User: The target is the diversity-generating retroelement protein Avd, from Chloroflexota.

Target sequence: MQESPIFTRTYDLLRWLLAATRKFPREQRFVLAARVQDAAFDVQAAITAAAQDRSHTAEHLVAADVALALLRKHLLLCHDMALLSADQYRHASELTAEVGRLLGTWRKRAGGES

Starting antibody Fv, numbered sequentially along each chain: VH: QVQLQESGPGLVKPSQTLSLTCSFSGFFELIKIAATGWIRQPSGKGLEWLAHINRDDEKYYNPSLKSRLTISKDTSKNQVSLKITSVTAADTAVYFCARIAKWVLIILSWGQGTLVTVSS VL: DIQMTQSTSSLSASVGDRVTITCRASQSIKGDLNWYQQKPGKAVKLLIYWASTLLSGVPSRFSGSGSGTDYTLTISSLQQEDFATYFCQQGYSISITFGQGTKLEIK

Predicted starting complex, target first:
């Protein structure tokens, strides 16, 4: 049926990041690529938990906020190390910004209910 | 209802072992995706981090207390436990369970705390 | 261990006041500084992480600043619900440490 946009946008972000980081040099795949992937999956896990564990939605959304912030820091480092092109970094930034807007809206509603 | 619930003995005699349990409430098995830690607050004093355990079972201890601390998890019970050996009056405190963001060490959420008093 | 110092243990203020709480680290923690609010009978809450990042849903009257060893939490116009104890915490070292806390009291 209808899916919440945040889940779709987070899925799109994940698919894109997995493809992009798969192309990193082998040494970076065990370090920085893994950190990017972990942070992105943590966003997905946290928003999934927020939807399923409704009595603790606010707590799960805190985890999502922090994971998304960490993901952005890792992506900046990837760009600074020339592992992502300028166009790739801009696209990644657009994807994380959309997830961030949707997350912020959800957190605002959940905070008012806590 | 808070996500994390501490359970402890309330009163412990000096030289004994203090055992604490953190249980996760709700539908979700938080222990499998979260890092969990213990923080204590003696009456009228500041906060002291004791230990945390990551979802992949890596453990970290406060160096000043490491010889007395053991943190463990039981995934079948969805619980994280802390033991403190050889307790003294200095171990009297409110003990908090906490969800911690791995790597960046931000405390995302806290339990309500449980008071433990060490007295003869 | 990295010592965290909140030199003021208690502050008195009135509703509407601008309040600043300070926190100093014994060495540079490079912005890995978090702020928490503690009220009796309630769970401790994260307000700010990485010195200046306001957690979504926390009122915009809260702000954080600082770098290196010196950090501040500011409440621009104090509200009734803001009377609480505030703790800083460094996440730079795996050995997490906290400031002693600053209790904000009604004048």
């Amino acid at each position: 049926m209808q899916e919440s946009p945040i889940f779709t946008r987070t899925y799109d972000l994940l698919r894109w990041l997995l493809a992009a980081t798969r192309k990193f040099p082998r040494e970076q795949r065990f370090v920085l690529a893994a950190r990017v992937q972990d942070a992105a999956f943590d966003v997905q896990a946290a928003i999934t938990a927020a939807a399923q564990d409704r009595s603790h939605t606010a707590e799960h959304l805190v985890a999502a906020d922090v994971a998304l912030a960490l993901l952005r820091k890792h992506l900046l480092l990837c760009h600074d190390m020339a592992l992502l092109s300028a166009d790739q970094y801009r696209h990644a930034s657009e994807l994380t910004a959309e997830v961030g807007r949707l997350l912020g809206t959800w957190r605002k509603r959940a905070g008012g209910e806590s | 209802q808070v996500q994390l619930q501490e359970s402890g003995p309330g009163l412990v005699k000096p030289s004994q072992t203090l055992s604490l349990t953190c249980s996760f409430s709700g539908f979700f098995e938080l222990i499998k995706i979260a890092a969990t830690g213990w923080i204590r607050q003696p009456s009228g004093k500041g906060l002291e981090w004791l230990a945390h355990i990551n979802r992949d079972d890596e453990k970290y201890y406060n160096p000043s207390l490491k010889s007395r601390l053991t943190i463990s998890k039981d995934t079948s019970k969805n619980q994280v436990s802390l033991k403190i050996t050889s307790v003294t009056a200095a171990d009297t405190a409110v003990y908090f369970c906490a969800r911690i963001a791995k790597w960046v060490l931000i405390i995302l959420s806290w339990g309500q705390g449980t008071l433990v008093t060490v007295s003869s | 261990d990295i010592q965290m110092t909140q030199s003021t243990s208690s502050l008195s203020a009135s509703v509407g006041d601008r309040v600043t709480i300070t926190c100093r680290a014994s060495q540079s923690i490079k912005g890995d500084l978090n702020w928490y609010q503690q009220k009796p009978g309630k769970a401790v809450k994260l307000l700010i992480y990485w010195a200046s990042t306001l957690l979504s849903g926390v009122p915009s009257r809260f702000s954080g600043s600082g770098s290196g060893t010196d950090y501040t939490l500011t409440i621009s116009s104090l509200q009734q619900e803001d009377f609480a104890t505030y703790f800083c915490q460094q996440g730079y070292s795996i050995s997490i440490t906290f400031g002693q806390g600053t209790k904000l009291e009604i004048k």

Advisor: Every structure and binding outcome here comes from computation rather than experiment.

User: What is the expected outcome of heavy-chain R99->F relative to the starting design?

Advisor: Binding is likely impaired. In CDR-H3, R99 hydrogen-bonds to target H60, which a phenylalanine side chain cannot do. The variant has no reliable modelled pose, so losing that bond is only an inferred cause. The starting design remains the current lead.

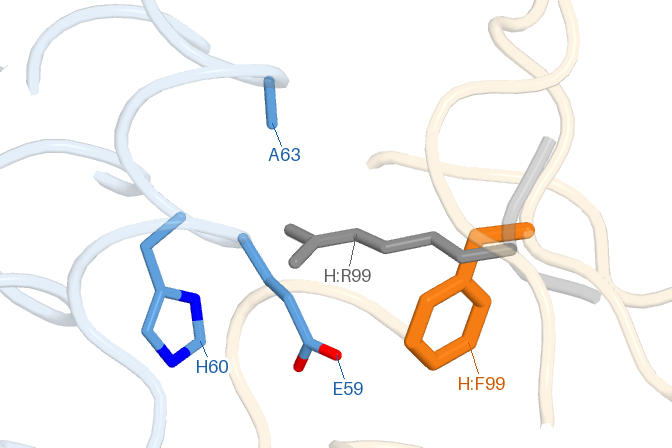
Heavy-chain R99->F, with the old side chain gray, the new one orange, and target E59, H60 and A63 blue. Here and below, any dashes link polar atoms that lie close in one sampled model; the text counts only contacts that most of the models share.

User: Is heavy-chain V104->F / light-chain W50->Q affinity-enhancing, affinity-reducing or neutral?

Advisor: It is predicted to be strongly affinity-reducing. Heavy-chain V104 rests against target L70, while light-chain W50, in CDR-L2, covers target A69, L70 and K73. Glutamine lacks that broad aromatic face, and phenylalanine may be too bulky for valine's place. The new geometry is uncertain, and neither mutation can be blamed alone.

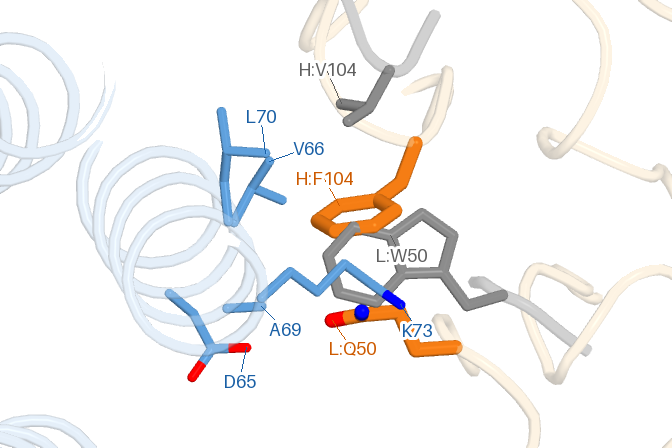
Heavy-chain V104->F / light-chain W50->Q, with target D65, V66, A69, L70 and K73.

User: Does heavy-chain R99->G retain, exceed or fall short of the current lead's binding?

Advisor: It is expected to fall short. Glycine removes the side chain that reaches target H60 and may loosen the loop. No dependable pose emerges, but setbacks with both a large ring and no side chain suggest that arginine's polar end matters.

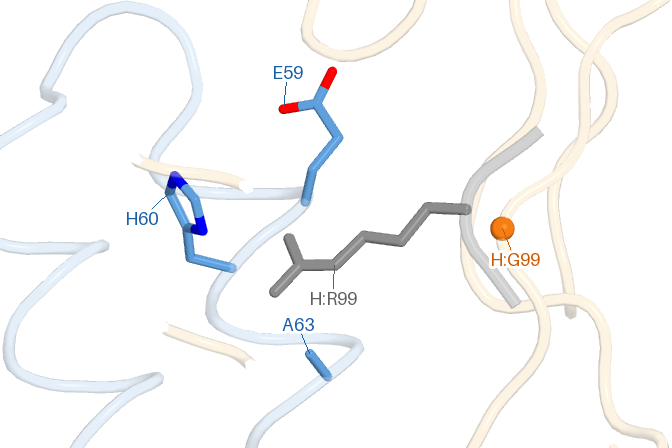
Heavy-chain R99->G, with target E59, H60 and A63.

User: How should heavy-chain I106->L / light-chain Y49->W rank against the current lead?

Advisor: Below it in predicted binding. Heavy-chain I106, in CDR-H3, only grazes target V66. Light-chain Y49, a framework residue, hydrogen-bonds to target D65 and lies against V66 and A69. Tryptophan is larger and lacks the hydroxyl, which could explain the decline, though the variant's placement is unresolved and the leucine may contribute.

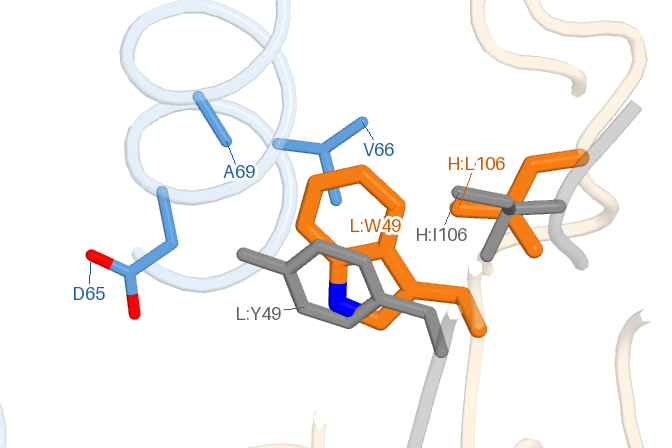
Heavy-chain I106->L / light-chain Y49->W, with target D65, V66 and A69.

User: Quick check on heavy-chain R99->Y / W103->H: gain, loss or wash?

Advisor: A large predicted loss. These CDR-H3 mutations replace both the arginine bonded to target H60 and the tryptophan lying against target R35. Tyrosine carries no positive charge, and histidine offers less surface than tryptophan. Either could matter, but there is no trustworthy structure to show how.

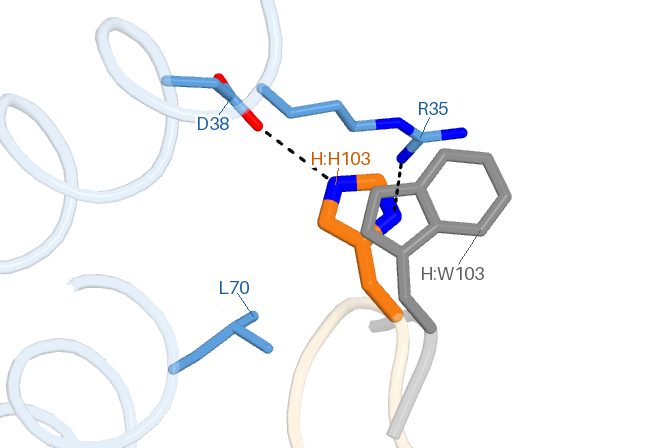
Heavy-chain W103->H, with target R35, D38 and L70.

User: What outcome is expected for heavy-chain S109->N?

Advisor: Binding is likely impaired relative to the current lead. S109, in CDR-H3, sits against target E59. Asparagine is also polar but needs more room, so the spot may suit a small residue. That is tentative, since the variant cannot be placed with confidence.

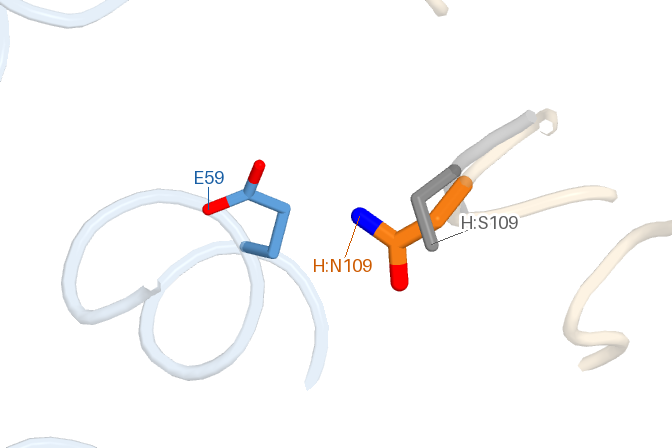
Heavy-chain S109->N, with target E59.

User: How would you classify heavy-chain F28->S / K102->H?

Advisor: As strongly affinity-reducing in the predictions. F28, in CDR-H1, makes a nonpolar contact with target A49, while K102, in CDR-H3, has no consistent partner. Serine gives up the ring, and histidine gives up most of the positive charge near a site rich in acidic residues. The resulting pose is unclear, and the two effects cannot be separated.

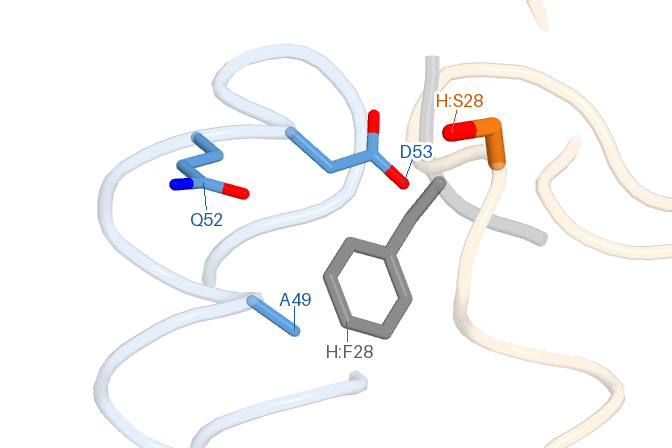
Heavy-chain F28->S, with target A49, Q52 and D53.

User: Does heavy-chain V104->M / light-chain S56->Q match, exceed or fall short of the current lead?

Advisor: Its computed binding falls far short. Heavy-chain V104 touches target L70, and light-chain S56, in CDR-L2, nestles against target R107 with a backbone hydrogen bond. Both replacements are longer and might crowd these contacts, although no reliable model of the complex confirms this.

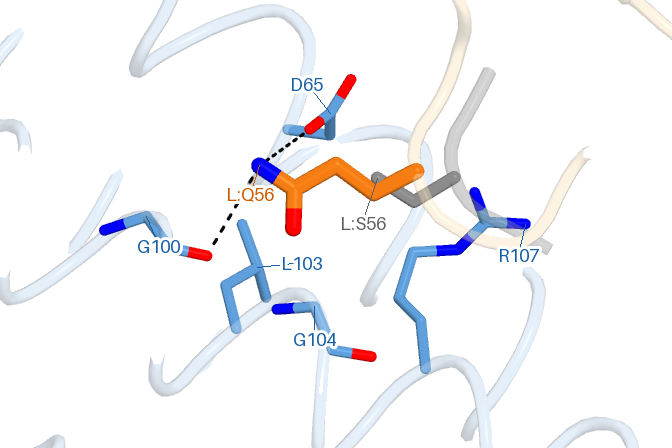
Light-chain S56->Q, with target D65, G100, L103, G104 and R107.

User: Where does heavy-chain G26->R rank against the current lead?

Advisor: Far above it in predicted binding, so this variant becomes the current lead. G26, in CDR-H1, only brushes target D53 and H56, and the arginine finds no stable partner, so its own contacts do not explain the gain.

The pose shifts, however. Heavy-chain S25 gains a hydrogen bond to target D53, heavy-chain F28 meets target H60, and heavy-chain I31 meets target D42. Meanwhile, heavy-chain R55 loses its salt bridge to target D42, and heavy-chain V104 leaves target L70. The benefit may come from closer engagement around CDR-H1.

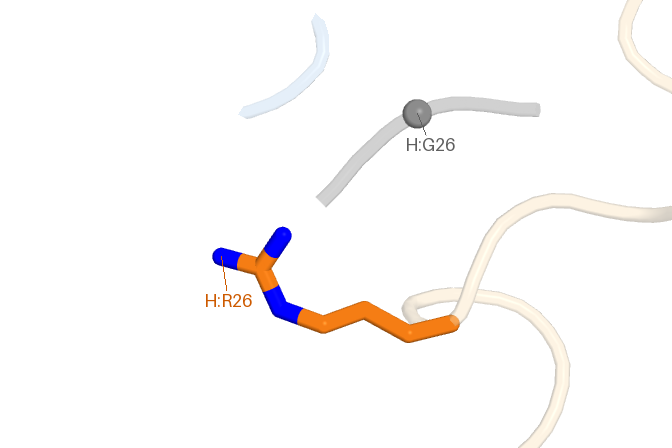
Heavy-chain G26->R, with the old binder laid onto the new pose and no target residue close enough to draw.

User: Light-chain L55->N / S56->E: gain, loss or wash?

Advisor: A large computed loss. In CDR-L2, L55 fits against target V62, D65 and R107, whereas asparagine offers only a hydrogen bond to R107. In the current lead, light-chain S56 hydrogen-bonds to target D65 and R107; glutamate merely leans on target R107 and K108. Light-chain Y49 also loses its bond to the backbone of target D65 and its contact with A69. Together, the mutations seem to loosen the light chain's hold around target D65.

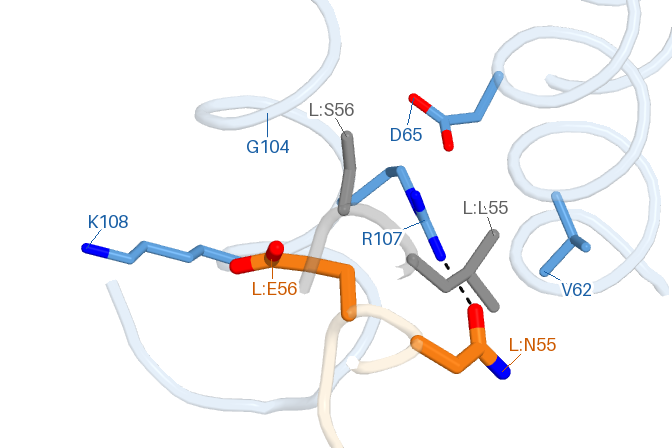
Light-chain L55->N / S56->E, with target V62, D65, G104, R107 and K108.

User: What is the expected outcome of heavy-chain I31->L / I33->S?

Advisor: Binding is likely improved, and both CDR-H1 mutations join the current lead. L31 keeps isoleucine's contacts with target D42, A45 and A46. Heavy-chain S33 gives up packing against target D42 and A67, but keeps the backbone hydrogen bond to D42 and adds a side-chain bond. A hydroxyl plausibly suits that carboxylate better than a hydrocarbon does, though neither mutation is tested alone.

Elsewhere, heavy-chain Q1 reaches target S55, heavy-chain V104 regains target L70, and heavy-chain Q3 trades a backbone bond to target H56 for a hydrogen bond to E59.

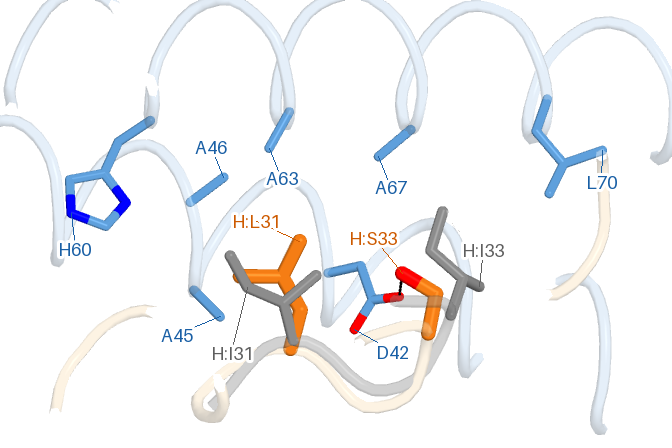
Heavy-chain I31->L / I33->S, with target residues including D42, A45, A46 and A67.

User: Is heavy-chain L30->D / V104->W enhancing, reducing or neutral for affinity?

Advisor: Strongly reducing, by prediction. L30, in CDR-H1, sits against target A45, which aspartate hardly reaches. Tryptophan keeps valine's contact with target L70, while heavy-chain Q3 switches back from target E59 to H56. A charge beside a nonpolar alanine and extra bulk in CDR-H3 are both plausible costs.

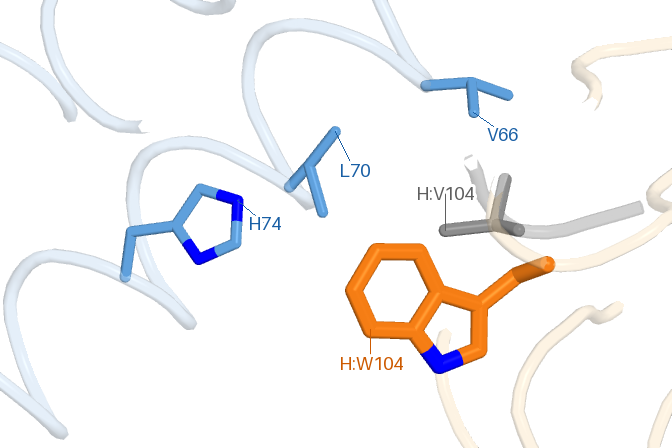
Heavy-chain V104->W, with target V66, L70 and H74.

User: Does heavy-chain L31->D / R99->S retain, exceed or fall short of the current lead's binding?

Advisor: It is predicted to fall short. Aspartate replaces leucine's packing against target D42, A45 and A46 with a negative charge near D42, which probably repels it. Serine loses arginine's bond to target H60 and finds no lasting substitute. Heavy-chain Q1 and V2 also lose their respective contacts with target S55 and H56, and heavy-chain Q3's bond to target E59 becomes a backbone one.

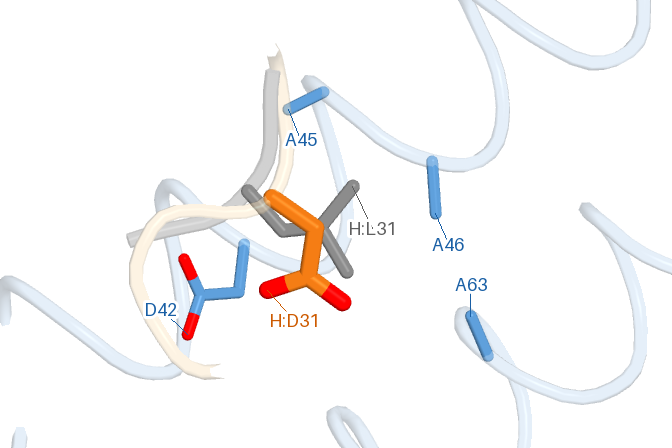
Heavy-chain L31->D, with target D42, A45, A46 and A63.

User: How should heavy-chain R26->G / A101->N rank against the current lead?

Advisor: Above it in modelled binding, so both mutations are carried forward. Heavy-chain position 26 has no steady partner before or after. In CDR-H3, A101 only skims target V66, while the larger asparagine settles against it.

Heavy-chain R99 gains a salt bridge to target E59, heavy-chain S25 meets target H56, and heavy-chain W103 trades target R35 for D42. Heavy-chain Q3 loses its hydrogen bond to target E59, and heavy-chain F28 leaves target H56. Better seating of CDR-H3 may explain the gain, though the mutations are not separated. Arginine at heavy-chain position 26 appears dispensable in this setting.

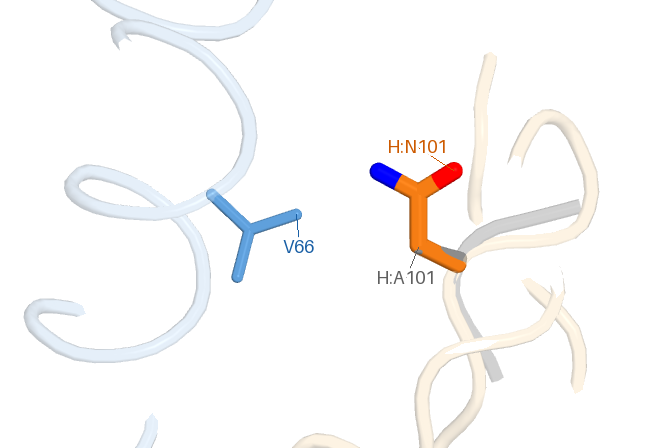
Heavy-chain A101->N, with target V66.

User: Which variant ranks highest overall?

Advisor: The one carrying heavy-chain I31->L / I33->S / A101->N, with position 26 back to glycine. Its predicted binding is far better than the starting design's, and its interface is modelled with confidence.

Its sequence is: VH: QVQLQESGPGLVKPSQTLSLTCSFSGFFELLKSAATGWIRQPSGKGLEWLAHINRDDEKYYNPSLKSRLTISKDTSKNQVSLKITSVTAADTAVYFCARINKWVLIILSWGQGTLVTVSS VL: DIQMTQSTSSLSASVGDRVTITCRASQSIKGDLNWYQQKPGKAVKLLIYWASTLLSGVPSRFSGSGSGTDYTLTISSLQQEDFATYFCQQGYSISITFGQGTKLEIK

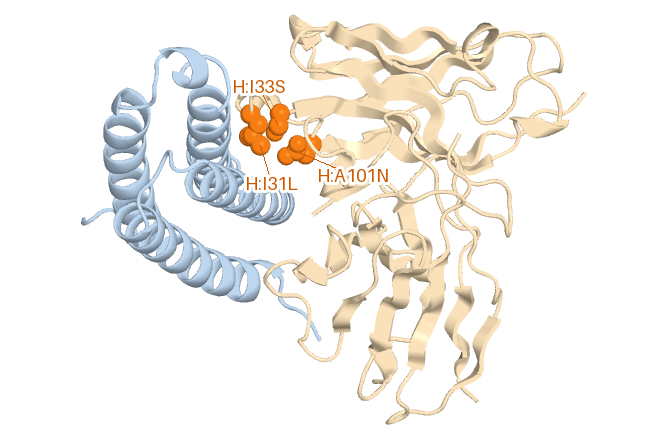
The whole final complex, with the target pale blue, the binder pale orange, and side chains that differ from the start as orange spheres.

User: What does this target want from a binder?

Advisor: The predictions favor nonpolar packing along its helices, with polar partners for its acidic residues. In the heavy chain's CDR-H1, that means leucine at 31 against target A45 and A46, a small hydroxyl at 33 for target D42, and K32 paired with target D38, though K32 is never varied.

In CDR-H3, they favor arginine at 99 near target E59, asparagine at 101 against target V66, a broad aromatic at 103 and compact valine at 104 by target L70, and a small residue at 109. Heavy-chain I106 and L108 add nonpolar contact around target V66. Light-chain Y49, W50 and L55 supply aromatic and aliphatic cover from target V62 to K73, while the small light-chain S56 makes backbone hydrogen bonds with target D65 and R107.

The predictions disfavor replacing heavy-chain R99 or enlarging S109 to asparagine. With less certainty, because the mutations come in pairs, they also disfavor aspartate at heavy-chain 30 or 31, losing the ring at heavy-chain 28, more bulk at heavy-chain 104, tryptophan at light-chain 49, polar replacements at light-chain 50 or 55, and longer side chains at light-chain 56.